The target is a DUF2170 family protein from Planctomycetota.

Target sequence: MRDTIEMSIMTTTANKPFFEALAAAIAPNSEFASVIPTETALTCAAPNDVPAIYEVTLDANNIYIALHTPDRWLSESVEADLMHTGDKLEELLEDELVELNASHTKYTFQHYRDDHLRYIFRTPISFEAESDLTSAVLIKQAADLLLAYQLAFVELGDMAGEDED

Starting binder sequence: NRFEIFGRAYRRFLALLRALFPGASEEELKRARRRFARRRGRSAVIRAARNPDALREGYRFVRDLLAQ

Structure prediction before any mutation:
């Protein structure tokens, strides 16, 4: 029964060594409030006392870099900020990747709502086989994208935190 | 409402850039604004929109951003 339930709802793959390698790769440049590798995820708390989580997971042949905004107002504040400035999230992300000297790869955002997390922004990085997850190149690509996520979002909307009237 | 204030400042800054660099495309001007905000902070965009003489004095810096 447990195996059947896990197979029908499991969307993540366990690989703690990969998440530990990612944590090590981002450590020199990380401004996350916490960075915790687990069997199934790298979980990075947003700075500025904001209740949002940057998360890296594996599902099928994709590494997913994600921001989880646990309630609607936080995600909506990001969208409002972007709407009023006219900046696009893809452009902000690309600028951060350039500053990190990352390989330029065209990335897409998936933005959706889920009953437990409300809003998720995420970006896939494809790989061919699980053995690729030991590649320094792929680990660096994922680390750069994770750092770029934090840098792109940290000043948007209420992600900046401390917004006193 | 603070996003409206940011939006107005961003539009004014873009207009100042267009005046300074009339040959630049809309895409190039928006990229320069993003990079200015990244390098100097978003508050620097607001300050420059309110006091354009500081931006004119930094012409070379902005020109270099347009070239990136």
């Amino acid at each position: 029964m447990r195996d059947t339930i896990e197979m029908s709802i499991m969307t993540t793959t366990a690989n703690k060594p990969f998440f530990e390698a990612l944590a090590a790769a981002i450590a020199p440049n990380s401004e996350f409030a916490s960075v915790i590798p687990t069997e199934t995820a790298l979980t990075c708390a947003a700075p500025n006392d904001v209740p949002a989580i940057y998360e890296v997971t594996l599902d099928a042949n994709n590494i997913y870099i994600a921001l989880h905004t646990p309630d609607r107002w936080l995600s909506e504040s990001v969208e409002a900020d972007l709407m009023h400035t006219g900046d696009k999230l893809e452009e902000l992300l690309e600028d951060e990747l350039v500053e990190l000297n990352a390989s330029h790869t065209k990335y897409t955002f998936q933005h959706y709502r889920d009953d437990h997390l409300r809003y998720i922004f995420r970006t896939p990085i494809s790989f061919e086989a699980e053995s690729d997850l030991t590649s320094a190149v792929l680990i660096k690509q994922a680390a750069d994208l994770l750092l770029a996520y934090q840098l792109a979002f940290v000043e948007l909307g209420d992600m900046a935190g401390e917004d006193e009237d | 409402n603070r996003f409206e204030i940011f939006g107005r400042a961003y539009r004014r800054f873009l207009a100042l850039l267009r005046a300074l660099f009339p040959g630049a495309s809309e895409e190039e001007l928006k990229r320069a604004r993003r990079r200015f905000a990244r390098r100097r902070g978003r508050s620097a965009v607001i300050r420059a929109a309110r006091n354009p003489d500081a931006l004119r004095e930094g012409y070379r810096f902005v020109r270099d951003l347009l070239a990136q």

All structures and binding outcomes here are computational predictions; none has been measured.

## Variant 1: Y10F/R33F

In the starting binder, our first parent, Y10 on helix 1 rests against target T85, while R33 on helix 2 hydrogen-bonds to the T85 backbone and pairs with D87. Predicted binding is far weaker with both replacements, and no reliable pose emerges. Phenylalanine can supply neither hydroxyl nor charge, so the loss of polar groups near D87 is a plausible cause.

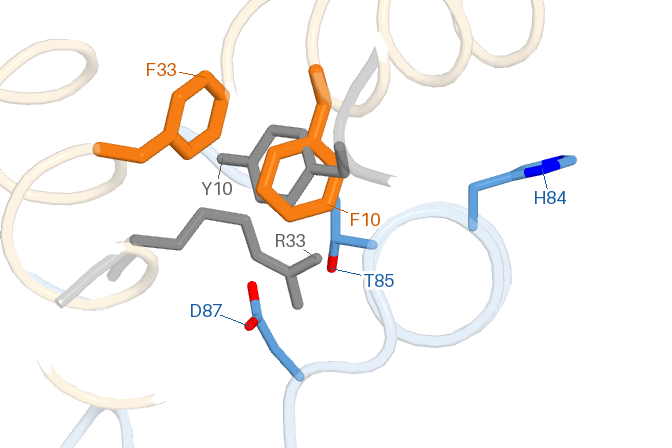
Y10F/R33F near target H84, T85 and D87, with old side chains gray, new ones orange and target residues blue. Only one of the repeated predictions is pictured each time, with dashes for its possible hydrogen bonds; a bond that most other predictions lack is treated as absent in the text.

## Variant 2: F3R/Y10K

Binder F3, on helix 1, lies across target S77, A80, D81, H84 and G157, and Y10 touches T85. The variant underperforms badly in silico and cannot be placed with confidence. Even on this acidic surface, flexible cations are probably poor substitutes for packed rings.

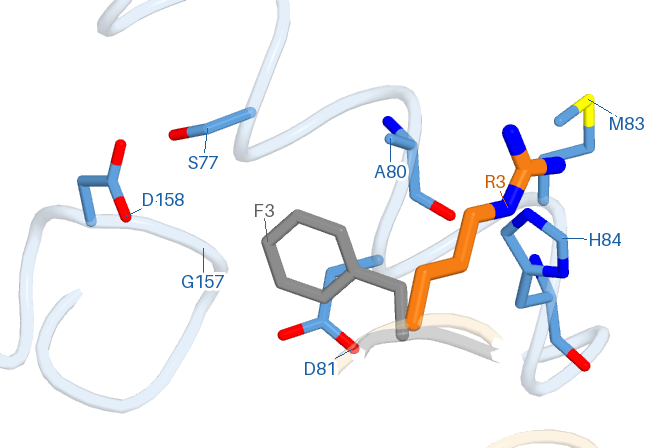
F3R laid onto the parent's pose, near target S77, D81, H84 and G157.

## Variant 3: E4V/R42E

Binder E4 leans on target H84. R42, on helix 3, forms a salt bridge with D81 and contacts E155, hydrogen-bonding to its backbone. Computed binding drops steeply, leaving no trustworthy pose. A carboxylate between two target acids should be repelled, which makes R42E the likelier culprit, though valine may contribute.

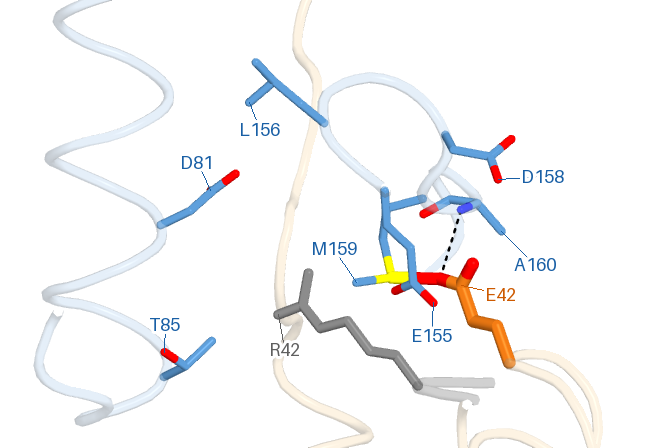
R42E near target D81, E155 and D158.

## Variant 4: R2K/E4N

Near the binder's N-terminus, R2 hydrogen-bonds to the backbone of target G157 and pairs with D158, while E4 touches H84. The pair is computed to be strongly unfavorable, and the docking becomes uncertain. Lysine keeps the charge but may not bridge both partners as a guanidinium can, and asparagine may fall short of H84.

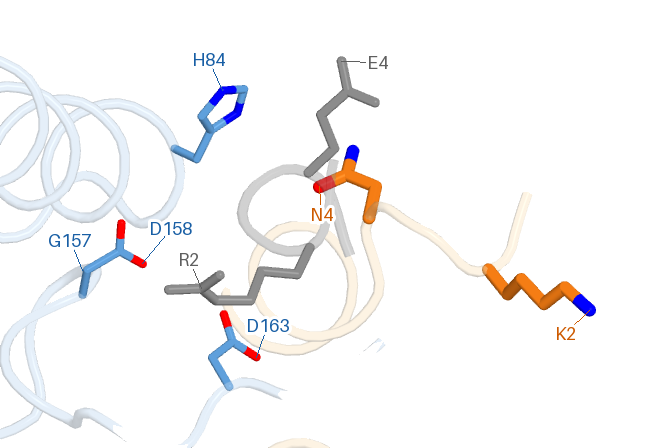
R2K/E4N laid onto the parent's pose, near target H84, G157 and D158.

## Variant 5: F3L/R38Y

These replacements change binder F3, in its site around target H84, and R38 on helix 2, which lies against E96 and E99 and forms salt bridges with both. Predicted binding is much weaker, with no dependable model of the complex. Leucine lacks the flat ring and tyrosine the charge; either loss could be responsible.

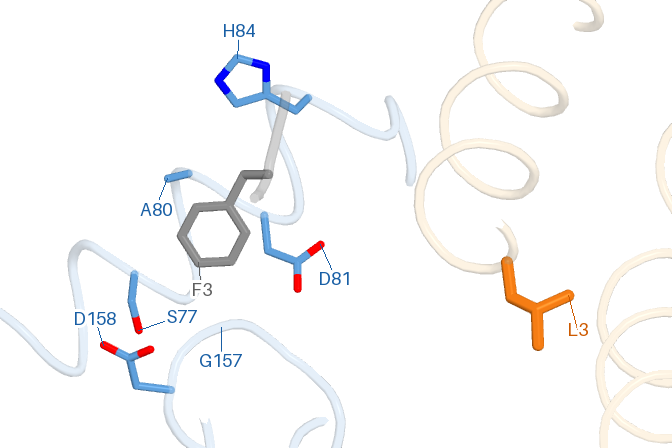
F3L laid onto the parent's pose, near target S77, A80, D81 and H84.

## Variant 6: F6V/R33G

Binder F6, on helix 1, only grazes target D81, whereas R33 engages T85 and D87. Computed binding falls sharply, and the binder finds no convincing placement. Besides removing the arginine's contacts, the variant brings in two residues that favor helices less, so the fold itself may suffer.

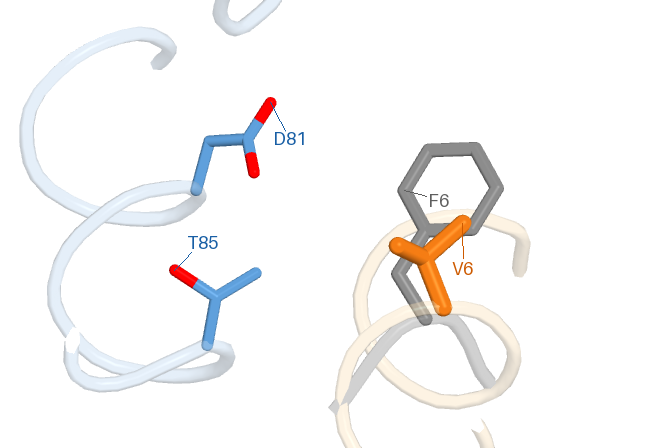
F6V laid onto the parent's pose, near target D81 and T85.

## Variant 7: R2S/R42Y

Binder R2 holds target G157 and D158, and R42 holds D81 and E155. This variant underperforms by a wide margin in silico, again without a reliable pose. Neither serine nor tyrosine can form a salt bridge, so two neighboring electrostatic anchors presumably go at once.

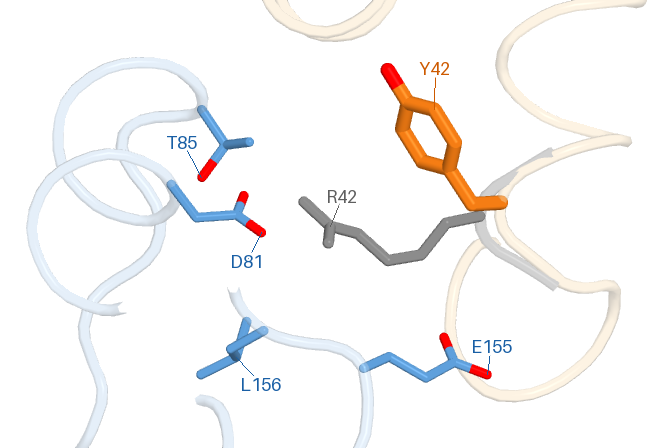
R42Y laid onto the parent's pose, near target D81 and E155.

## Variant 8: F13L/R38K

Binder F13, on helix 1, has no persistent target contact, while R38 pairs with E96 and E99. Predicted binding is far stronger, and this variant becomes the parent.

K38 keeps E96, trades E99 for packing and a salt bridge with E155, and hydrogen-bonds to the L151 backbone. The compact ammonium group seems to suit this cluster of oxygens. L13 stays off the target but might change how the helices settle. Elsewhere, binder F6 now meets T85 and Y10 packs against and hydrogen-bonds to D87, while the R33–T85 and R35–D95 links disappear. The credit cannot be divided between the replacements.

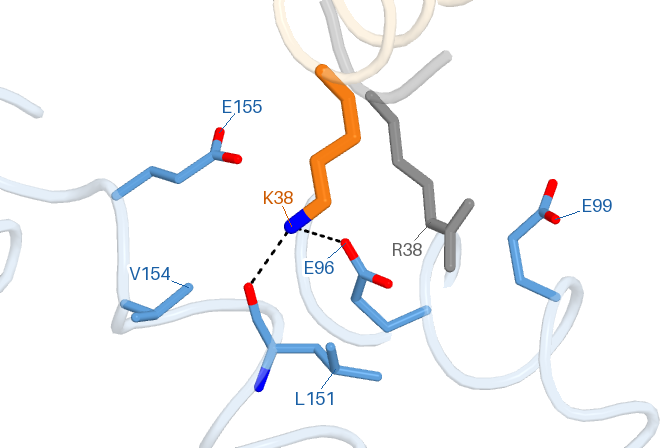
R38K among target E96, E99, L151 and E155.

## Variant 9: E4Q/R11Q

In the new parent, E4 touches target H84, and R11, further along helix 1, hydrogen-bonds to the H84 backbone. Computed binding is essentially unchanged, so the parent stays. Q4 still rests on H84, and Q11 bonds to the T85 backbone instead. Neither position appears to need its charge.

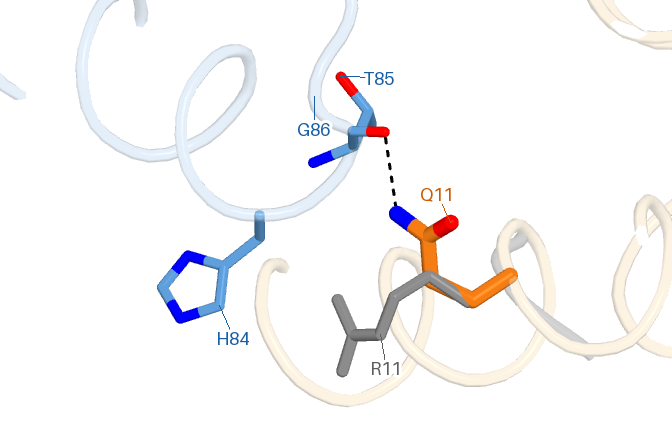
R11Q beside target H84, T85 and G86.

## Variant 10: R33S/R34K

Binder R33 now only brushes target T85 and D87. Its neighbor R34 lies along D87, E91 and L92, with salt bridges to E91 and D95. The combination is computed to be highly unfavorable, and no pose is convincing. R34 has more to lose, and lysine may be unable to span its two acids, but a role for R33 cannot be excluded.

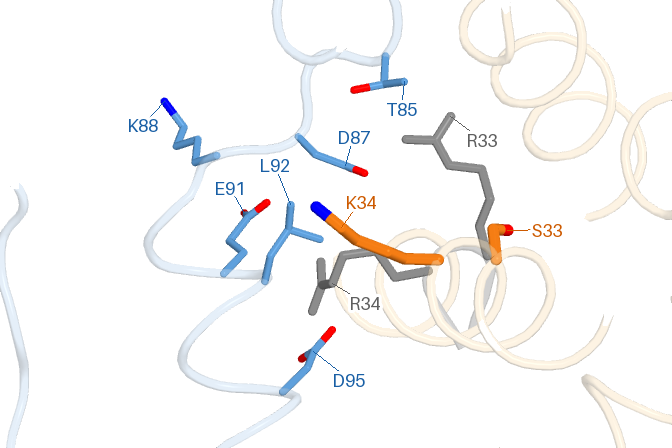
R33S/R34K laid onto the parent's pose, near target D87, E91, L92 and D95.

## Variant 11: F3Y/R11Q

Binder F3 covers target S77, A80, D81, H84 and G157, and R11 bonds to the H84 backbone. The variant performs about as well as the parent in silico and is not carried forward. Y3 keeps all the ring's contacts and adds a hydrogen bond to D158, while Q11 reaches the backbones of both H84 and T85. The site evidently has room for a hydroxyl, but the extra bonds bring no clear return.

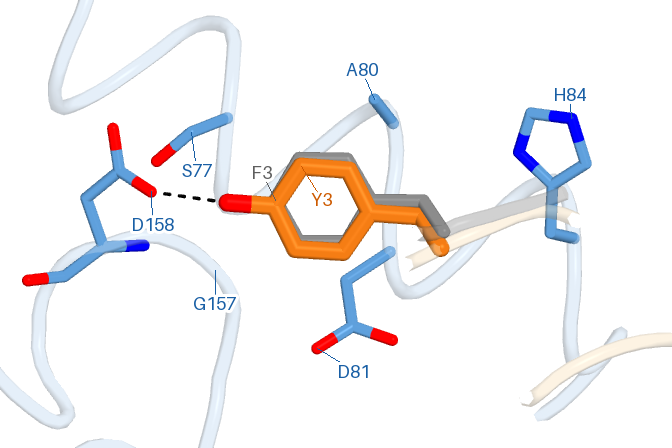
F3Y near target S77, D81, H84 and D158.

## Variant 12: Y10F/R42K

Binder Y10 sits against target T85 and D87, hydrogen-bonding to the latter, and R42 pairs with D81. Computed binding goes down substantially. F10 keeps the packing without the hydrogen bond; K42 keeps D81 and adds a bond to the E155 backbone. Binder R2 loses its bond to G157 and R34 its packing on E91, although R31–D95 and R34–D87 salt bridges appear. The missing hydroxyl is a reasonable suspect, but the contacts hardly explain so large a drop.

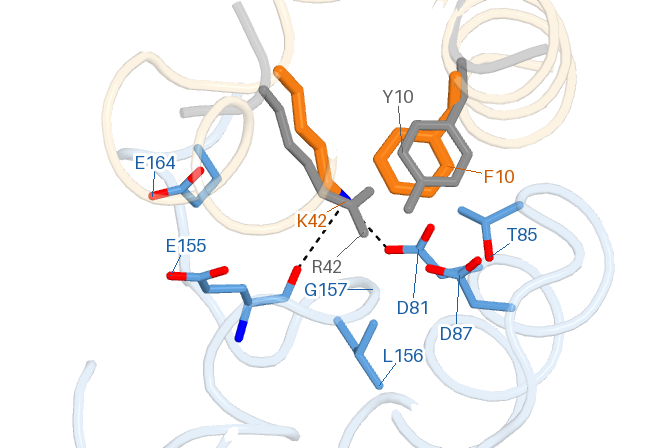
Y10F/R42K near target D81, T85, D87 and E155.

## Variant 13: R11H/R18Q

Both sites are on binder helix 1, where R11 bonds to the backbone of target H84 and R18 has no lasting contact. The variant outperforms the parent in silico and takes its place. H11 hydrogen-bonds to the backbones of H84 and T85, Q18 remains off the target, and F3 loses touch with A80. Q11 made the same two bonds without a gain, so they are not the whole explanation. Histidine's rigidity may help, or Q18 may act indirectly.

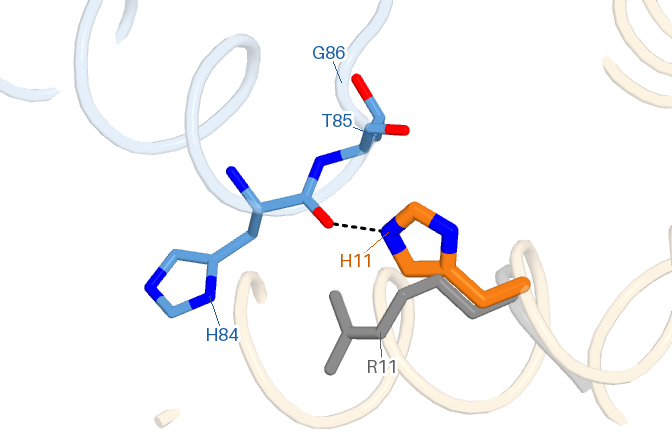
R11H beside target H84, T85 and G86.

## Variant 14: Y10F/R35K

Binder Y10 still hydrogen-bonds to target D87, while R35 on helix 2 pairs with E96 and leans on E99. Predicted binding is weaker. F10 again packs without the hydrogen bond, and K35 switches its salt bridge to E99, which binder R39 gives up. R34 shifts from packing on E91 to an added bridge with D87, and K38 packs against E96. Every variant containing Y10F has fallen behind, suggesting that the hydroxyl matters, though it is never removed alone.

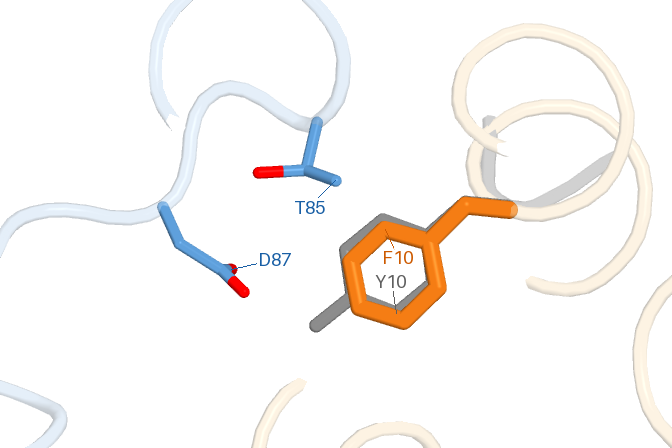
Y10F beside target T85 and D87.

## Variant 15: F3T/R39K

Binder F3 contacts target S77, D81, H84 and G157, and R39 on helix 2 pairs with E99. These replacements are computed to be unfavorable. K39 preserves its salt bridge, but T3 reaches only D81 and H84, and neighboring R2 loses both G157 and D158. The ring probably fills its own site and also helps position the N-terminus.

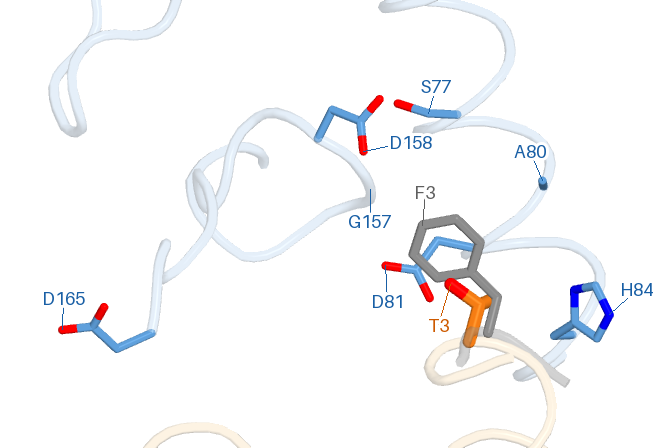
F3T near target S77, D81, H84 and G157.

## Variant 16: F3L/R34E

Here the replacements affect binder F3, spanning target S77, D81, H84 and G157, and R34, which packs against D87 and E91 and pairs with E91 and D95. Computed binding plunges, and the pose is no longer credible. Glutamate would face three acids, making repulsion likely, and losing the ring may compound the problem.

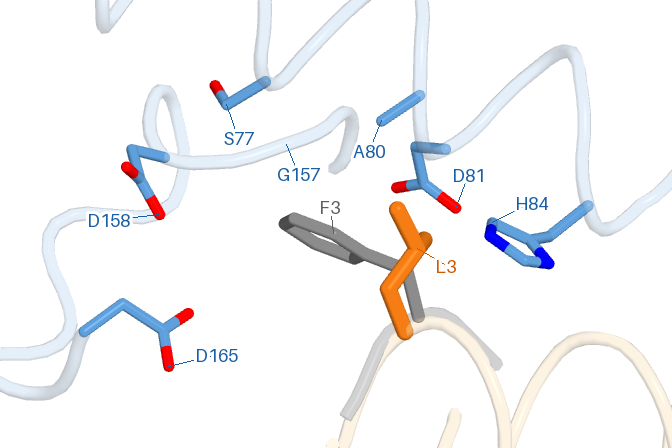
F3L laid onto the parent's pose, near target S77, D81, H84 and G157.

## Variant 17: F6M/K38R

Binder F6 rests on target T85, while K38 pairs with E96, bonds to the L151 backbone and lies against E155. The variant underperforms in silico. M6 scarcely reaches T85, and R38 holds E96 but loses L151 and E155; new F3–A80 and R34–L92 packing does not compensate. This agrees with variant 8 in suggesting a preference for lysine at 38, although F6M may share the blame.

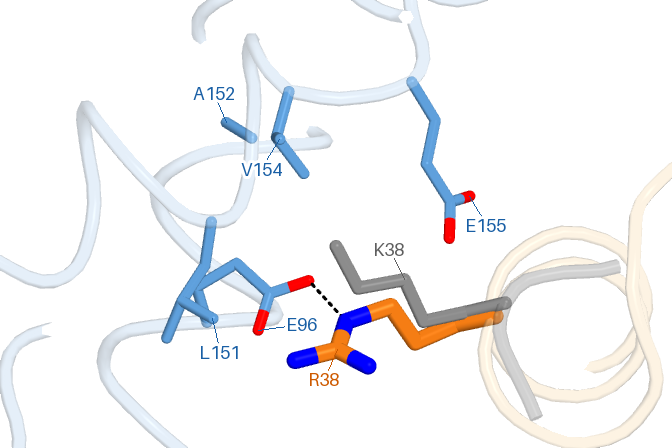
K38R near target E96, L151 and E155.

## What this target wants

The best design is variant 13, carrying R11H/F13L/R18Q/R38K. Its modelled interface is confident, and its predicted binding is far stronger than that of the starting binder.

Final binder sequence: NRFEIFGRAYHRLLALLQALFPGASEEELKRARRRFAKRRGRSAVIRAARNPDALREGYRFVRDLLAQ

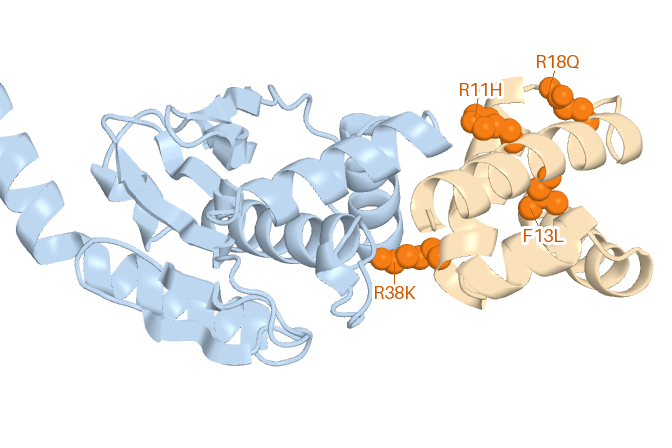
The final complex, with the target pale blue, the binder pale orange and side chains that differ from the start as orange spheres.

Since replacements always come in pairs, preferences at single positions are inferences. Along binder helix 1, the predictions favor rings against the target's S77–D87 stretch: phenylalanine or tyrosine at 3, phenylalanine at 6 on T85, tyrosine at 10 for its bond to D87, and histidine at 11 against the H84 and T85 backbone. Position 4 accepts glutamate or glutamine.

Elsewhere they favor positive charge matched to the target's acids: R2 for D158, R34 for E91 and D95, and R42 for D81, supported by R31, R35 and R39 along D95, E96 and E99. Lysine looks preferable at 38, where it reaches E96, L151 and E155, but it is no general substitute for arginine. Binder E27 remains close to the like-charged target E91, a possible liability that no variant tests.

The predictions argue against acids at 34 or 42, nonaromatic residues at 3, shrinking F6, and removing the Y10 hydroxyl. They also favor keeping R33, since every variant that changes it fares much worse.